Side-chain replacements in an antibody Fv against a DksA C4-type domain-containing protein

The target, a DksA C4-type domain-containing protein from unclassified Thalassotalea: MIDNKDLLEQFRRFIWQNKTANAIELSIETVDWNGSEPRLKYQVVKILPHDANEQQVEAAMQDLCANSNYFATCALCKKPELAGKMYDEYLCQRCAKSQ

The starting Fv, numbered sequentially along each chain: VH: EVQLQQSGADLVKPGASVKLSCTASGFNVYGSYIHWVKQRPEQGLEWIGRIHFNTGDTKYDPKFQGKATITTDTSSNTAYLQLSSLTSEDTAVYYCASRKDITTAELAYWGQGTSVTVSS VL: DIQMTQSPASLSASVGETVTITCRASGNVGLLLAWYQQKQGKSPQLLVYSASDLADGVPSRFSGSGSGTQYSLKINSLQPEDFGSYYCQHYFGYPWTFGGGTKLEIK

Predicted structure:
């Protein structure tokens, strides 16, 4: 079983942290398939108290990385990807084309 | 460490339905898929379909459309396989299986299997 | 849909021998090919994934190879615990399909 800390190393680049007066917001890149082209946007997916410490924020990010609604790993090239950019649940678009 | 515990053997009559269960432990089911596989004697392994545990999204082999229904209960970490309109062709051992984690696809963890016997 | 043709259906060998089981796909599966071992009365166990990668705890006497539509599982220096059934399976898109299996028996 891969550790959630190791998952965060792979997926951290997709997670944005924004601290406001009221909260710490974690946002992810998502893909909006409206028409023929994918469009990247950021969606707030976790809200923490504004005084959450680094360990609490890190734990929330690690839990988020295990969510296959947002993230995937290509079974062929092993690279991390957004779930919405995948060809299917297990294969990225580039690897699917090269077959 | 993942464990997939399946329900016990069933003896059922033709035309009836049966609902098999697969309960995961030691497993973060969040973002995971549960697959179902049929094994008849001398027929080998057949992939039935899979469900995304969190969203309930399903995929089936066309051969099992209308025969099999896969569902989940997230509160109990349990997936179900319902088989309808049973015939002798449905007599088999049924396995649930899952990938190791979000970074893999192949079936690394398997339940112990549930035997279903359809008596004529 | 991609079909897997596995050969031989049965195979007899002695402890210490080397055997090879083959699997042919009706279309390119892009190395997304697994091998499972199933002992009598037990669940399948993953041996190989991604065509050539050994699953955790699998002895190095097992090796997988191949690409495209042709794949093989090789077992060097057979041990008593290696006898049983072997299945290939592709996972390049749905539906997933298994080969017909190979029963490996003691000669």
């Amino acid at each position: 079983m891969i550790d959630n800390k190791d998952l965060l190393e792979q997926f951290r680049r997709f997670i944005w942290q924004n601290k406001t007066a009221n909260a710490i917001e974690l946002s992810i890149e998502t893909v909006d398939w409206n028409g023929s082209e994918p469009r990247l946007k950021y969606q707030v997916v976790k809200i923490l108290p504004h005084d959450a410490n680094e360990q609490q924020v890190e734990a929330a990010m690690q839990d988020l990385c295990a969510n296959s609604n947002y993230f995937a790993t290509c079974a062929l090239c092993k690279k991390p990807e957004l779930a919405g950019k995948m060809y299917d649940e297990y294969l990225c678009q580039r690897c699917a084309k090269s077959q | 460490e993942v464990q997939l515990q399946q329900s016990g053997a069933d003896l059922v009559k033709p035309g009836a339905s049966v609902k098999l269960s697969c309960t995961a432990s030691g497993f973060n089911v969040y973002g995971s898929y549960i697959h179902w596989v049929k094994q008849r004697p001398e027929q080998g392994l057949e992939w039935i379909g899979r469900i995304h545990f969190n969203t309930g999204d399903t995929k089936y082999d066309p051969k099992f459309q209308g025969k099999a229904t896969i569902t989940t209960d997230t509160s109990s970490n349990t997936a179900y396989l319902q088989l309808s309109s049973l015939t002798s062709e449905d007599t088999a051992v049924y396995y649930c299986a899952s990938r190791k984690d979000i970074t893999t696809a192949e079936l690394a963890y398997w339940g112990q299997g549930t035997s279903v016997t359809v008596s004529s | 849909d991609i079909q897997m043709t596995q050969s031989p259906a049965s195979l007899s060998a002695s402890v210490g021998e080397t055997v090879t089981i083959t699997c042919r796909a009706s279309g390119n599966v892009g190395l997304l090919l697994a091998w499972y071992q199933q002992k009598q009365g037990k669940s399948p166990q993953l041996l190989v994934y991604s065509a050539s990668d050994l699953a955790d705890g699998v002895p190095s006497r097992f090796s997988g190879s191949g690409s495209g539509t042709q794949y093989s599982l090789k077992i060097n220096s057979l041990q008593p615990e290696d006898f049983g059934s072997y299945y290939c399976q592709h996972y390049f898109g749905y539906p997933w399909t298994f080969g017909g299996g190979t029963k490996l028996e003691i000669k």

All structures and outcomes here were computed, and no affinity was measured.

The first round, VH p.Asn28Ser + VH p.Asn54Tyr, gave essentially no change in predicted binding. VH Asn28 in CDR-H1 had grazed target Ala66, and serine made no steady contact. In CDR-H2, tyrosine only brushed target Asn69, as the asparagine had. With little to lose and nothing gained, the starting design remained the parent.

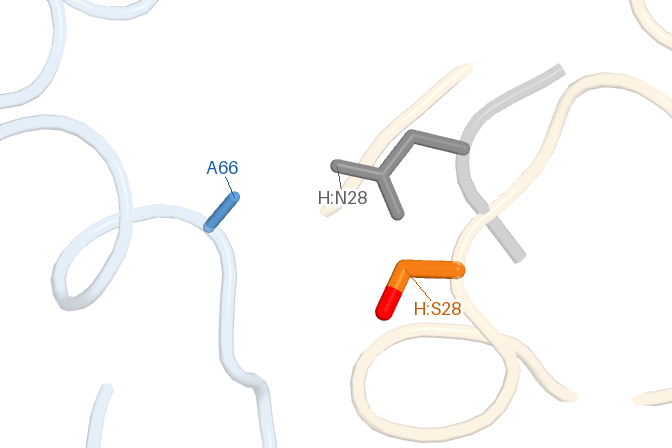
VH p.Asn28Ser beside target Ala66, with the old side chain gray, the new one orange and the target blue. Each close-up shows one of several predicted models, with close polar atoms joined by dashes; some don't hold up in repeat predictions, and the text doesn't count them.

Carrying VH p.Arg99Ile + VL p.Gly93Tyr, the binder was predicted to bind less readily. VH Arg99 had lightly touched target Ser68 and Tyr90, and VL Gly93 target Asp88. The variant could not be placed reliably and was dropped. A ring in place of glycine may have crowded CDR-L3, but such slight contacts did not explain the loss.

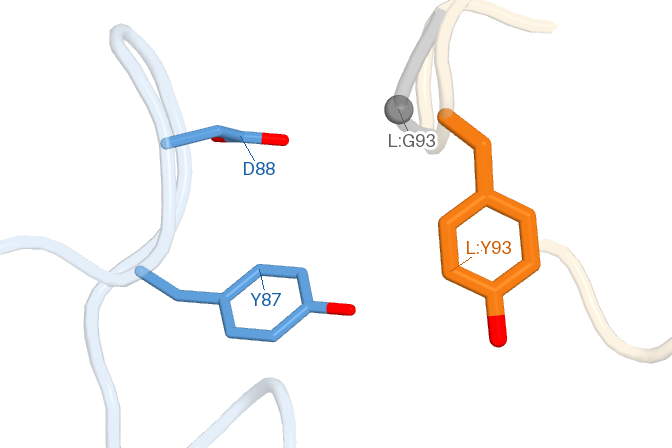
VL p.Gly93Tyr laid onto the parent's pose, near target Tyr87 and Asp88.

The model output for VH p.His52Tyr + VL p.Leu31Trp + VL p.Trp96Met was impaired binding, so the parent stayed. VH His52 had hydrogen-bonded to target Ser68, while VL Leu31 and Trp96 had rested against target Leu76 and Tyr90, respectively. No dependable pose emerged, and disturbing any of these contacts could have been responsible.

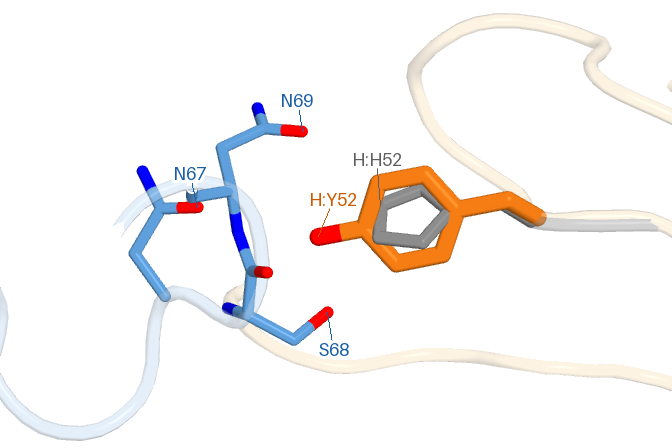
VH p.His52Tyr laid onto the parent's pose, near target Asn67, Ser68 and Asn69.

Upon VH p.His52Lys + VL p.Gly30Tyr, the complex was predicted to form more readily. Lysine kept the hydrogen bond to target Ser68 and added a salt bridge to target Glu89, whose close approach to the like-charged VH Asp57 disappeared. In CDR-L1, where glycine had hardly reached the target, tyrosine hydrogen-bonded to Tyr87 and lay against target Tyr87, Leu91, Ala96 and Gln99. Both charge pairing and added burial plausibly helped, and this design became the parent.

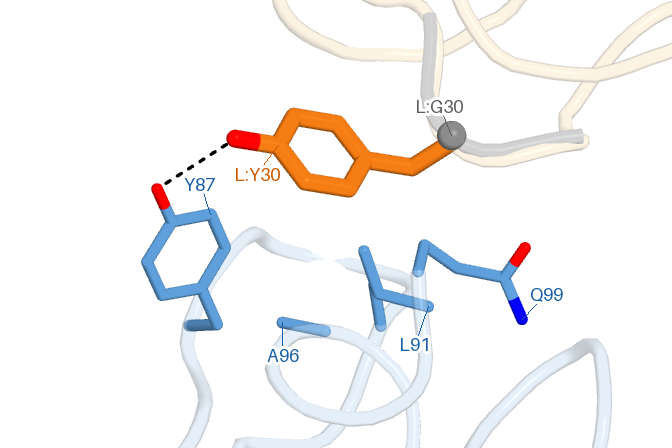
VL p.Gly30Tyr among target Tyr87, Leu91, Ala96 and Gln99, with the old binder laid onto the new pose.

The predicted effect of VL p.Ser50Tyr + VL p.Phe92His on binding was strongly detrimental. VL Ser50 had skimmed target Ala75 and Leu76, and VL Phe92 had packed against target Tyr87, Asp88 and Leu91. The variant lacked a credible pose and was discarded. Tyrosine may have been too large, or histidine too polar for that patch.

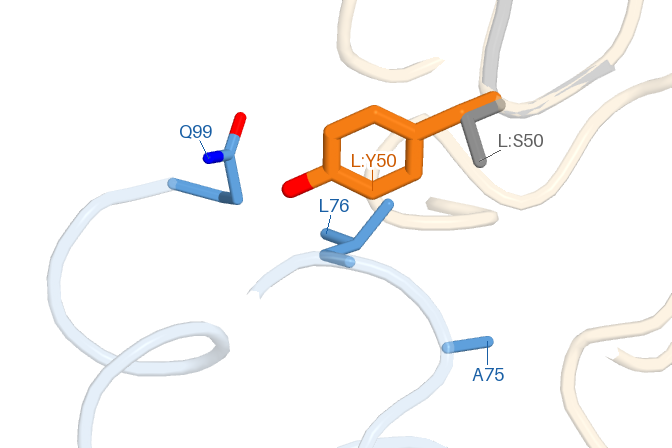
VL p.Ser50Tyr laid onto the parent's pose, near target Ala75, Leu76 and Gln99.

When the binder took on VH p.Asn28Ala + VH p.Ile102Leu + VL p.Tyr94Leu, the result was a large predicted loss of binding, and the parent stood. VH Asn28 had been peripheral, but VH Ile102 in CDR-H3 had leaned on target Leu7, and VL Tyr94 had hydrogen-bonded to target Glu89 and Tyr90. A leucine side chain cannot make those bonds, a possible cause, although the new pose was uncertain.

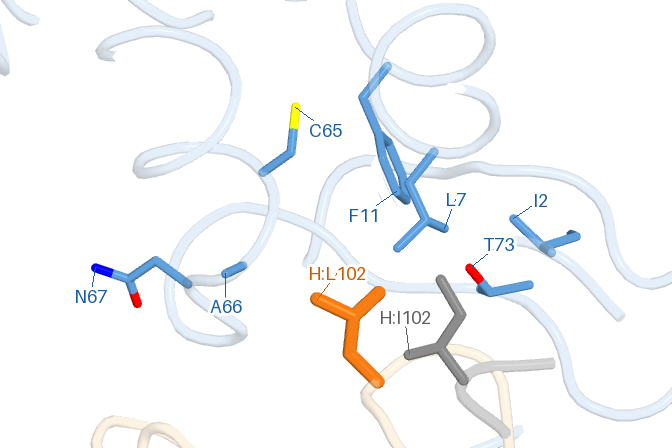
VH p.Ile102Leu among target residues including Ile2, Leu7 and Phe11.

Bearing VH p.Tyr30Phe + VL p.Tyr30Asn + VL p.Tyr94Trp, the binder was expected to bind far less readily. VH Tyr30 had contacted target Ala66, VL Tyr30 had covered the patch around target Tyr87, and VL Tyr94 had bonded to target Glu89 and Tyr90. With all three tyrosines gone and no trustworthy pose, the blame could not be divided. None of the replacements was kept.

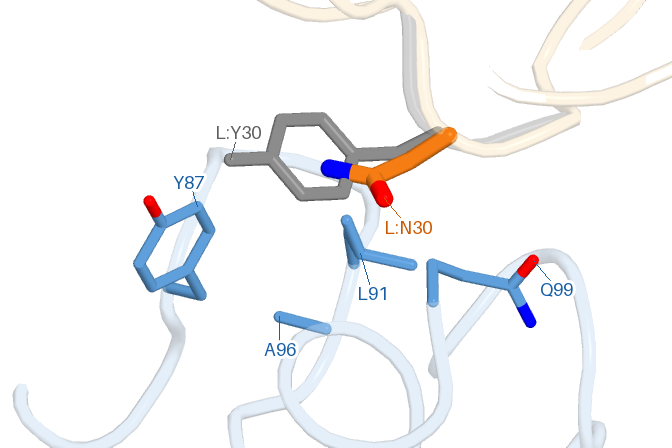
VL p.Tyr30Asn laid onto the parent's pose, near target Tyr87, Leu91, Ala96 and Gln99.

For VH p.Tyr33Phe + VH p.Asp57Asn + VL p.Leu31Phe, the model returned severely impaired binding, leaving the parent in place. Both VH residues had made only glancing contacts, whereas VL Leu31 had fitted against target Leu76 and Gln99. A rigid ring may have suited that spot poorly, but there was no reliable pose to check.

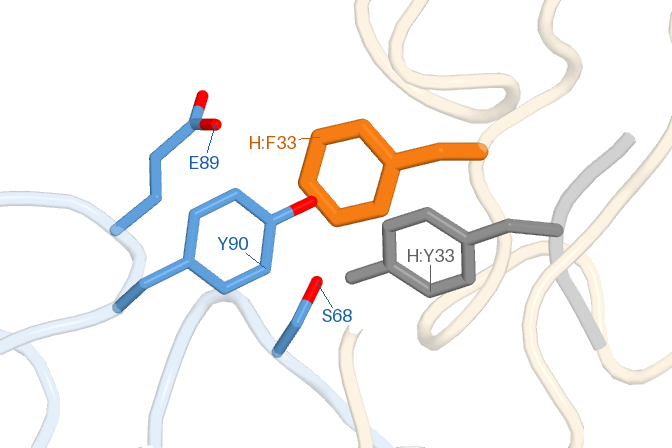
VH p.Tyr33Phe beside target Ser68, Glu89 and Tyr90.

Upon VH p.Tyr33Asn, the modelled complex formed more readily. The CDR-H1 tyrosine had only brushed target Ser68, Glu89 and Tyr90, whereas asparagine hydrogen-bonded to Tyr90. VH Ile102 also gained packing against target Ala66 and Ser68, suggesting that the shorter polar side chain let CDR-H3 settle closer. This lone replacement earned the credit and entered the parent.

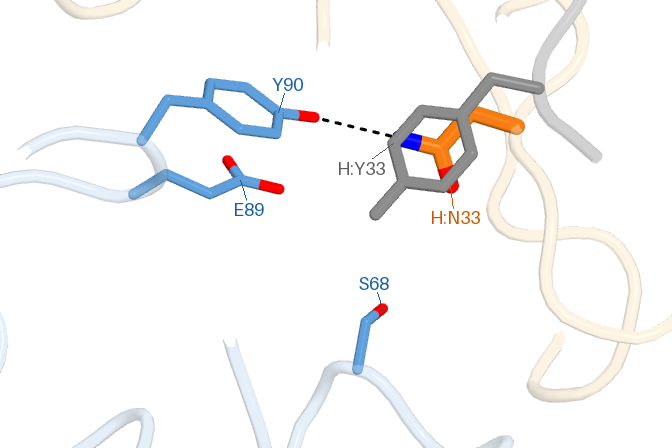
VH p.Tyr33Asn beside target Ser68, Glu89 and Tyr90.

The computed effect of VH p.Gly31Leu on binding was about neutral. Glycine had grazed target Ala66, and leucine packed against target Asn4, Leu8 and Ala66. VH Lys52 also regained its salt bridge to target Glu89. However, VH Phe27 lost target Met1, and VH Tyr30 lost target Asp63 and Ala66. Gains and losses apparently cancelled, and the parent kept glycine.

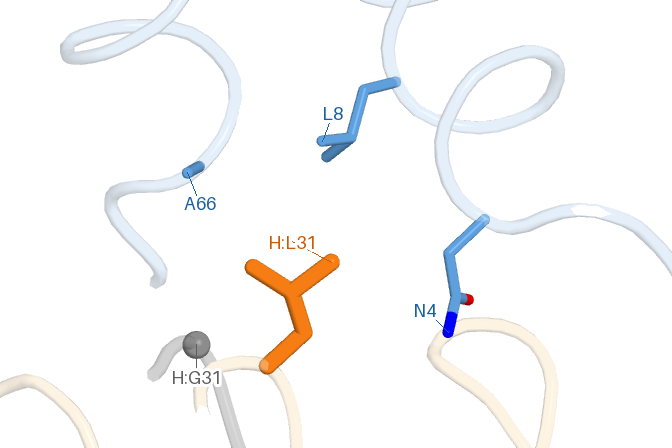
VH p.Gly31Leu beside target Asn4, Leu8 and Ala66.

Taking on VH p.Lys52Thr + VH p.Asn54Glu + VL p.Leu31Gln brought a large loss of predicted binding, and the variant was set aside. VH Lys52, by then hydrogen-bonded to target Asn69, and VH Asn54, bonded to the backbone of target Ala66, gave way to residues that scarcely made contact. Neighbouring hydrogen bonds to target Asp63 and Asn69 also vanished, and Asp63 may have repelled the glutamate. VL Gln31 kept its packing and added a hydrogen bond to target Gln99, evidently without compensating.

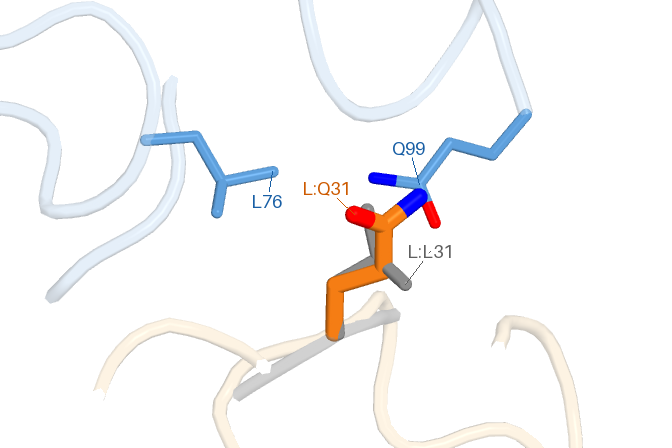
VL p.Leu31Gln beside target Leu76 and Gln99.

With VH p.Gly31Asp + VL p.Leu32Asp, the binder was predicted to bind much less readily, and the parent was retained. VH Gly31 had sat near target Ala66, and VL Leu32 against target Leu76 and Tyr90. No pose was convincing, but burying carboxylates on these largely nonpolar surfaces was probably costly.

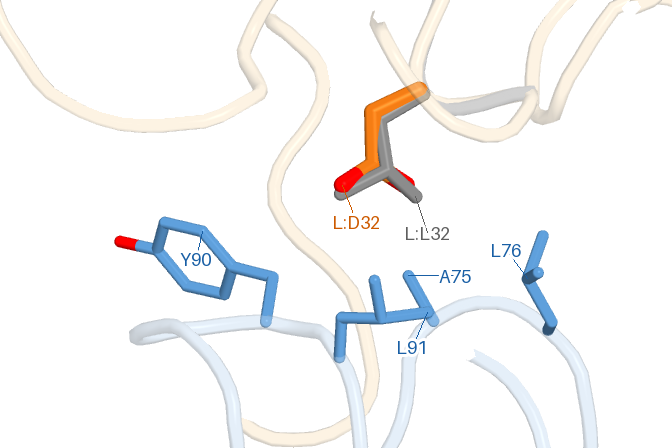
VL p.Leu32Asp laid onto the parent's pose, near target Leu76 and Tyr90.

The model output for VH p.Gly31Ser + VH p.Lys52His was greatly impaired binding, with no settled pose, so neither was adopted. Histidine displaced the lysine that had bonded to target Asn69, and serine added a polar group near target Ala66. Losing lysine's reach and charge may have mattered, although the starting design had accommodated histidine.

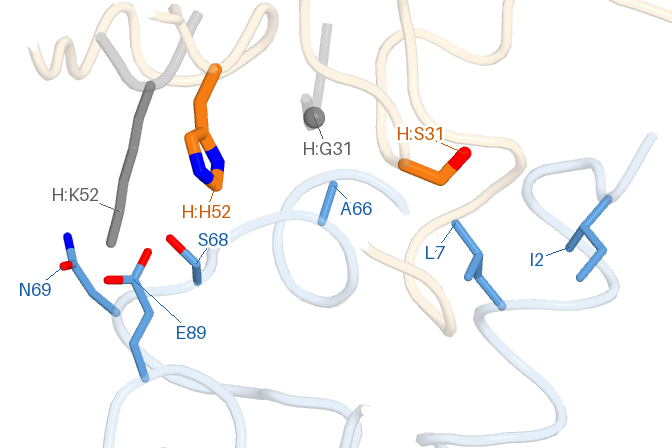
VH p.Gly31Ser + VH p.Lys52His near target Ala66, Ser68, Asn69 and Glu89.

Upon VH p.Gly31Met + VH p.Ala105Met + VL p.Tyr94Asn, the complex was predicted to form far less readily, and the parent held. VH Ala105 had nestled against target Tyr90, and VL Tyr94 had both packed against and bonded to target Glu89. Since VH position 31 had tolerated leucine, crowding at Tyr90 or losing the tyrosine seemed likelier causes, though the pose was unresolved.

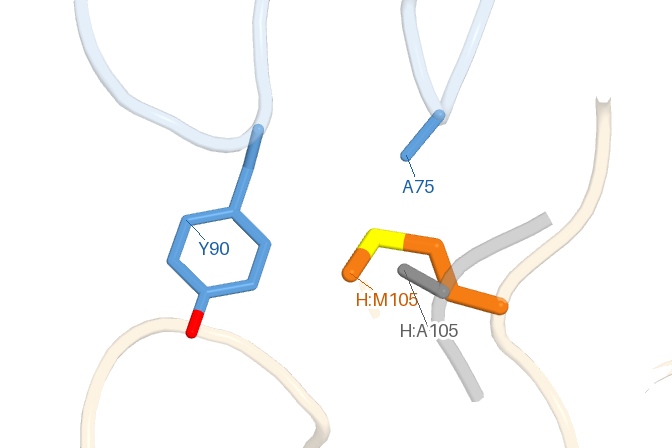
VH p.Ala105Met beside target Ala75 and Tyr90.

The predicted effect of VH p.Gly31Leu + VH p.Asn54Lys + VH p.Thr104Ser on binding was favorable, and all three entered the parent. Leucine packed against target Leu7 and Ala66. Lysine traded the hydrogen bond to the Ala66 backbone for a salt bridge with target Asp63 and packing along target Ala66 and Asn67. Serine, like threonine, only skimmed target Tyr90. Because leucine alone had been neutral, the lysine seemed the likeliest contributor, though it was never tested alone.

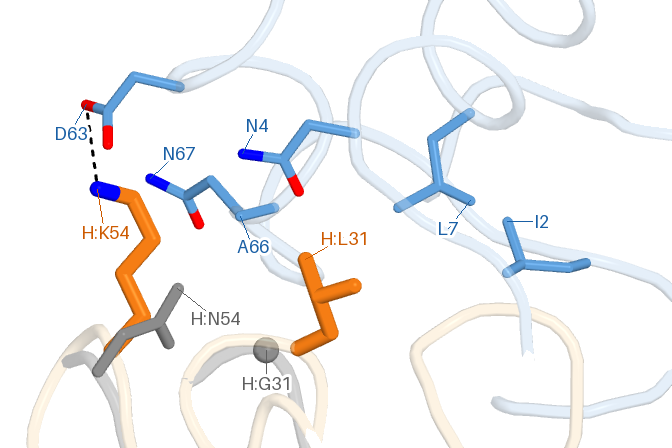
VH p.Gly31Leu + VH p.Asn54Lys near target Leu7, Asp63, Ala66 and Asn67.

When the binder took on VH p.Lys52Phe + VH p.Arg99Pro + VL p.Asp53Asn, predicted binding fell sharply, and the parent remained. No secure pose was found. Phenylalanine could not supply lysine's hydrogen bond to target Asn69, and proline may have distorted CDR-H3 near target Ser68 and Tyr90. VL Asp53 had made no lasting contact.

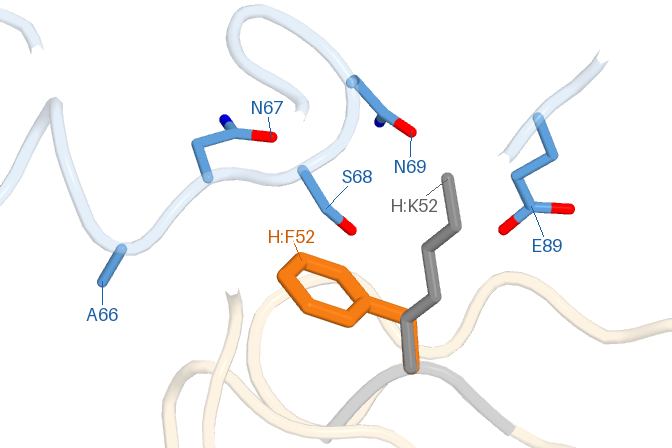
VH p.Lys52Phe laid onto the parent's pose, near target Ser68, Asn69 and Glu89.

The best design came from round fifteen and was predicted to bind far better than the start. It carried VH p.Gly31Leu + VH p.Tyr33Asn + VH p.His52Lys + VH p.Asn54Lys + VH p.Thr104Ser + VL p.Gly30Tyr.

Its sequence: VH: EVQLQQSGADLVKPGASVKLSCTASGFNVYLSNIHWVKQRPEQGLEWIGRIKFKTGDTKYDPKFQGKATITTDTSSNTAYLQLSSLTSEDTAVYYCASRKDITSAELAYWGQGTSVTVSS VL: DIQMTQSPASLSASVGETVTITCRASGNVYLLLAWYQQKQGKSPQLLVYSASDLADGVPSRFSGSGSGTQYSLKINSLQPEDFGSYYCQHYFGYPWTFGGGTKLEIK

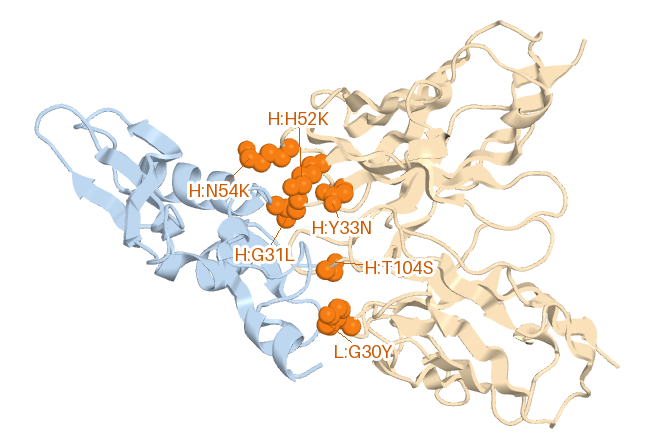
The final complex, with the target pale blue, the binder pale orange and the replaced side chains as orange spheres.

The predictions favored positive charge in CDR-H2, with VH Arg50 paired with target Glu89, VH Lys54 with target Asp63, and VH Lys52 bonded to target Asn69. Around target Tyr90 they favored a short hydrogen-bonding side chain, VH Asn33, alongside the small VH Ala105 and the aromatic VL Trp96. Aliphatic side chains suited two other patches, with VH Leu31 and Ile102 against target Leu7, and VL Leu31 and Leu32 against target Leu76. The rings of VL Tyr30 and Phe92 covered target Tyr87 and Leu91, and VL Tyr94 engaged target Glu89.

The cautions all came from combined replacements and so were less certain. The predictions disfavored designs that put acids at VH 31, VH 54 or VL 32, added bulk at VH 105 or at VL 31, 50 or 93, or gave up VH Lys52, VH Arg99 or the contacting VL aromatics.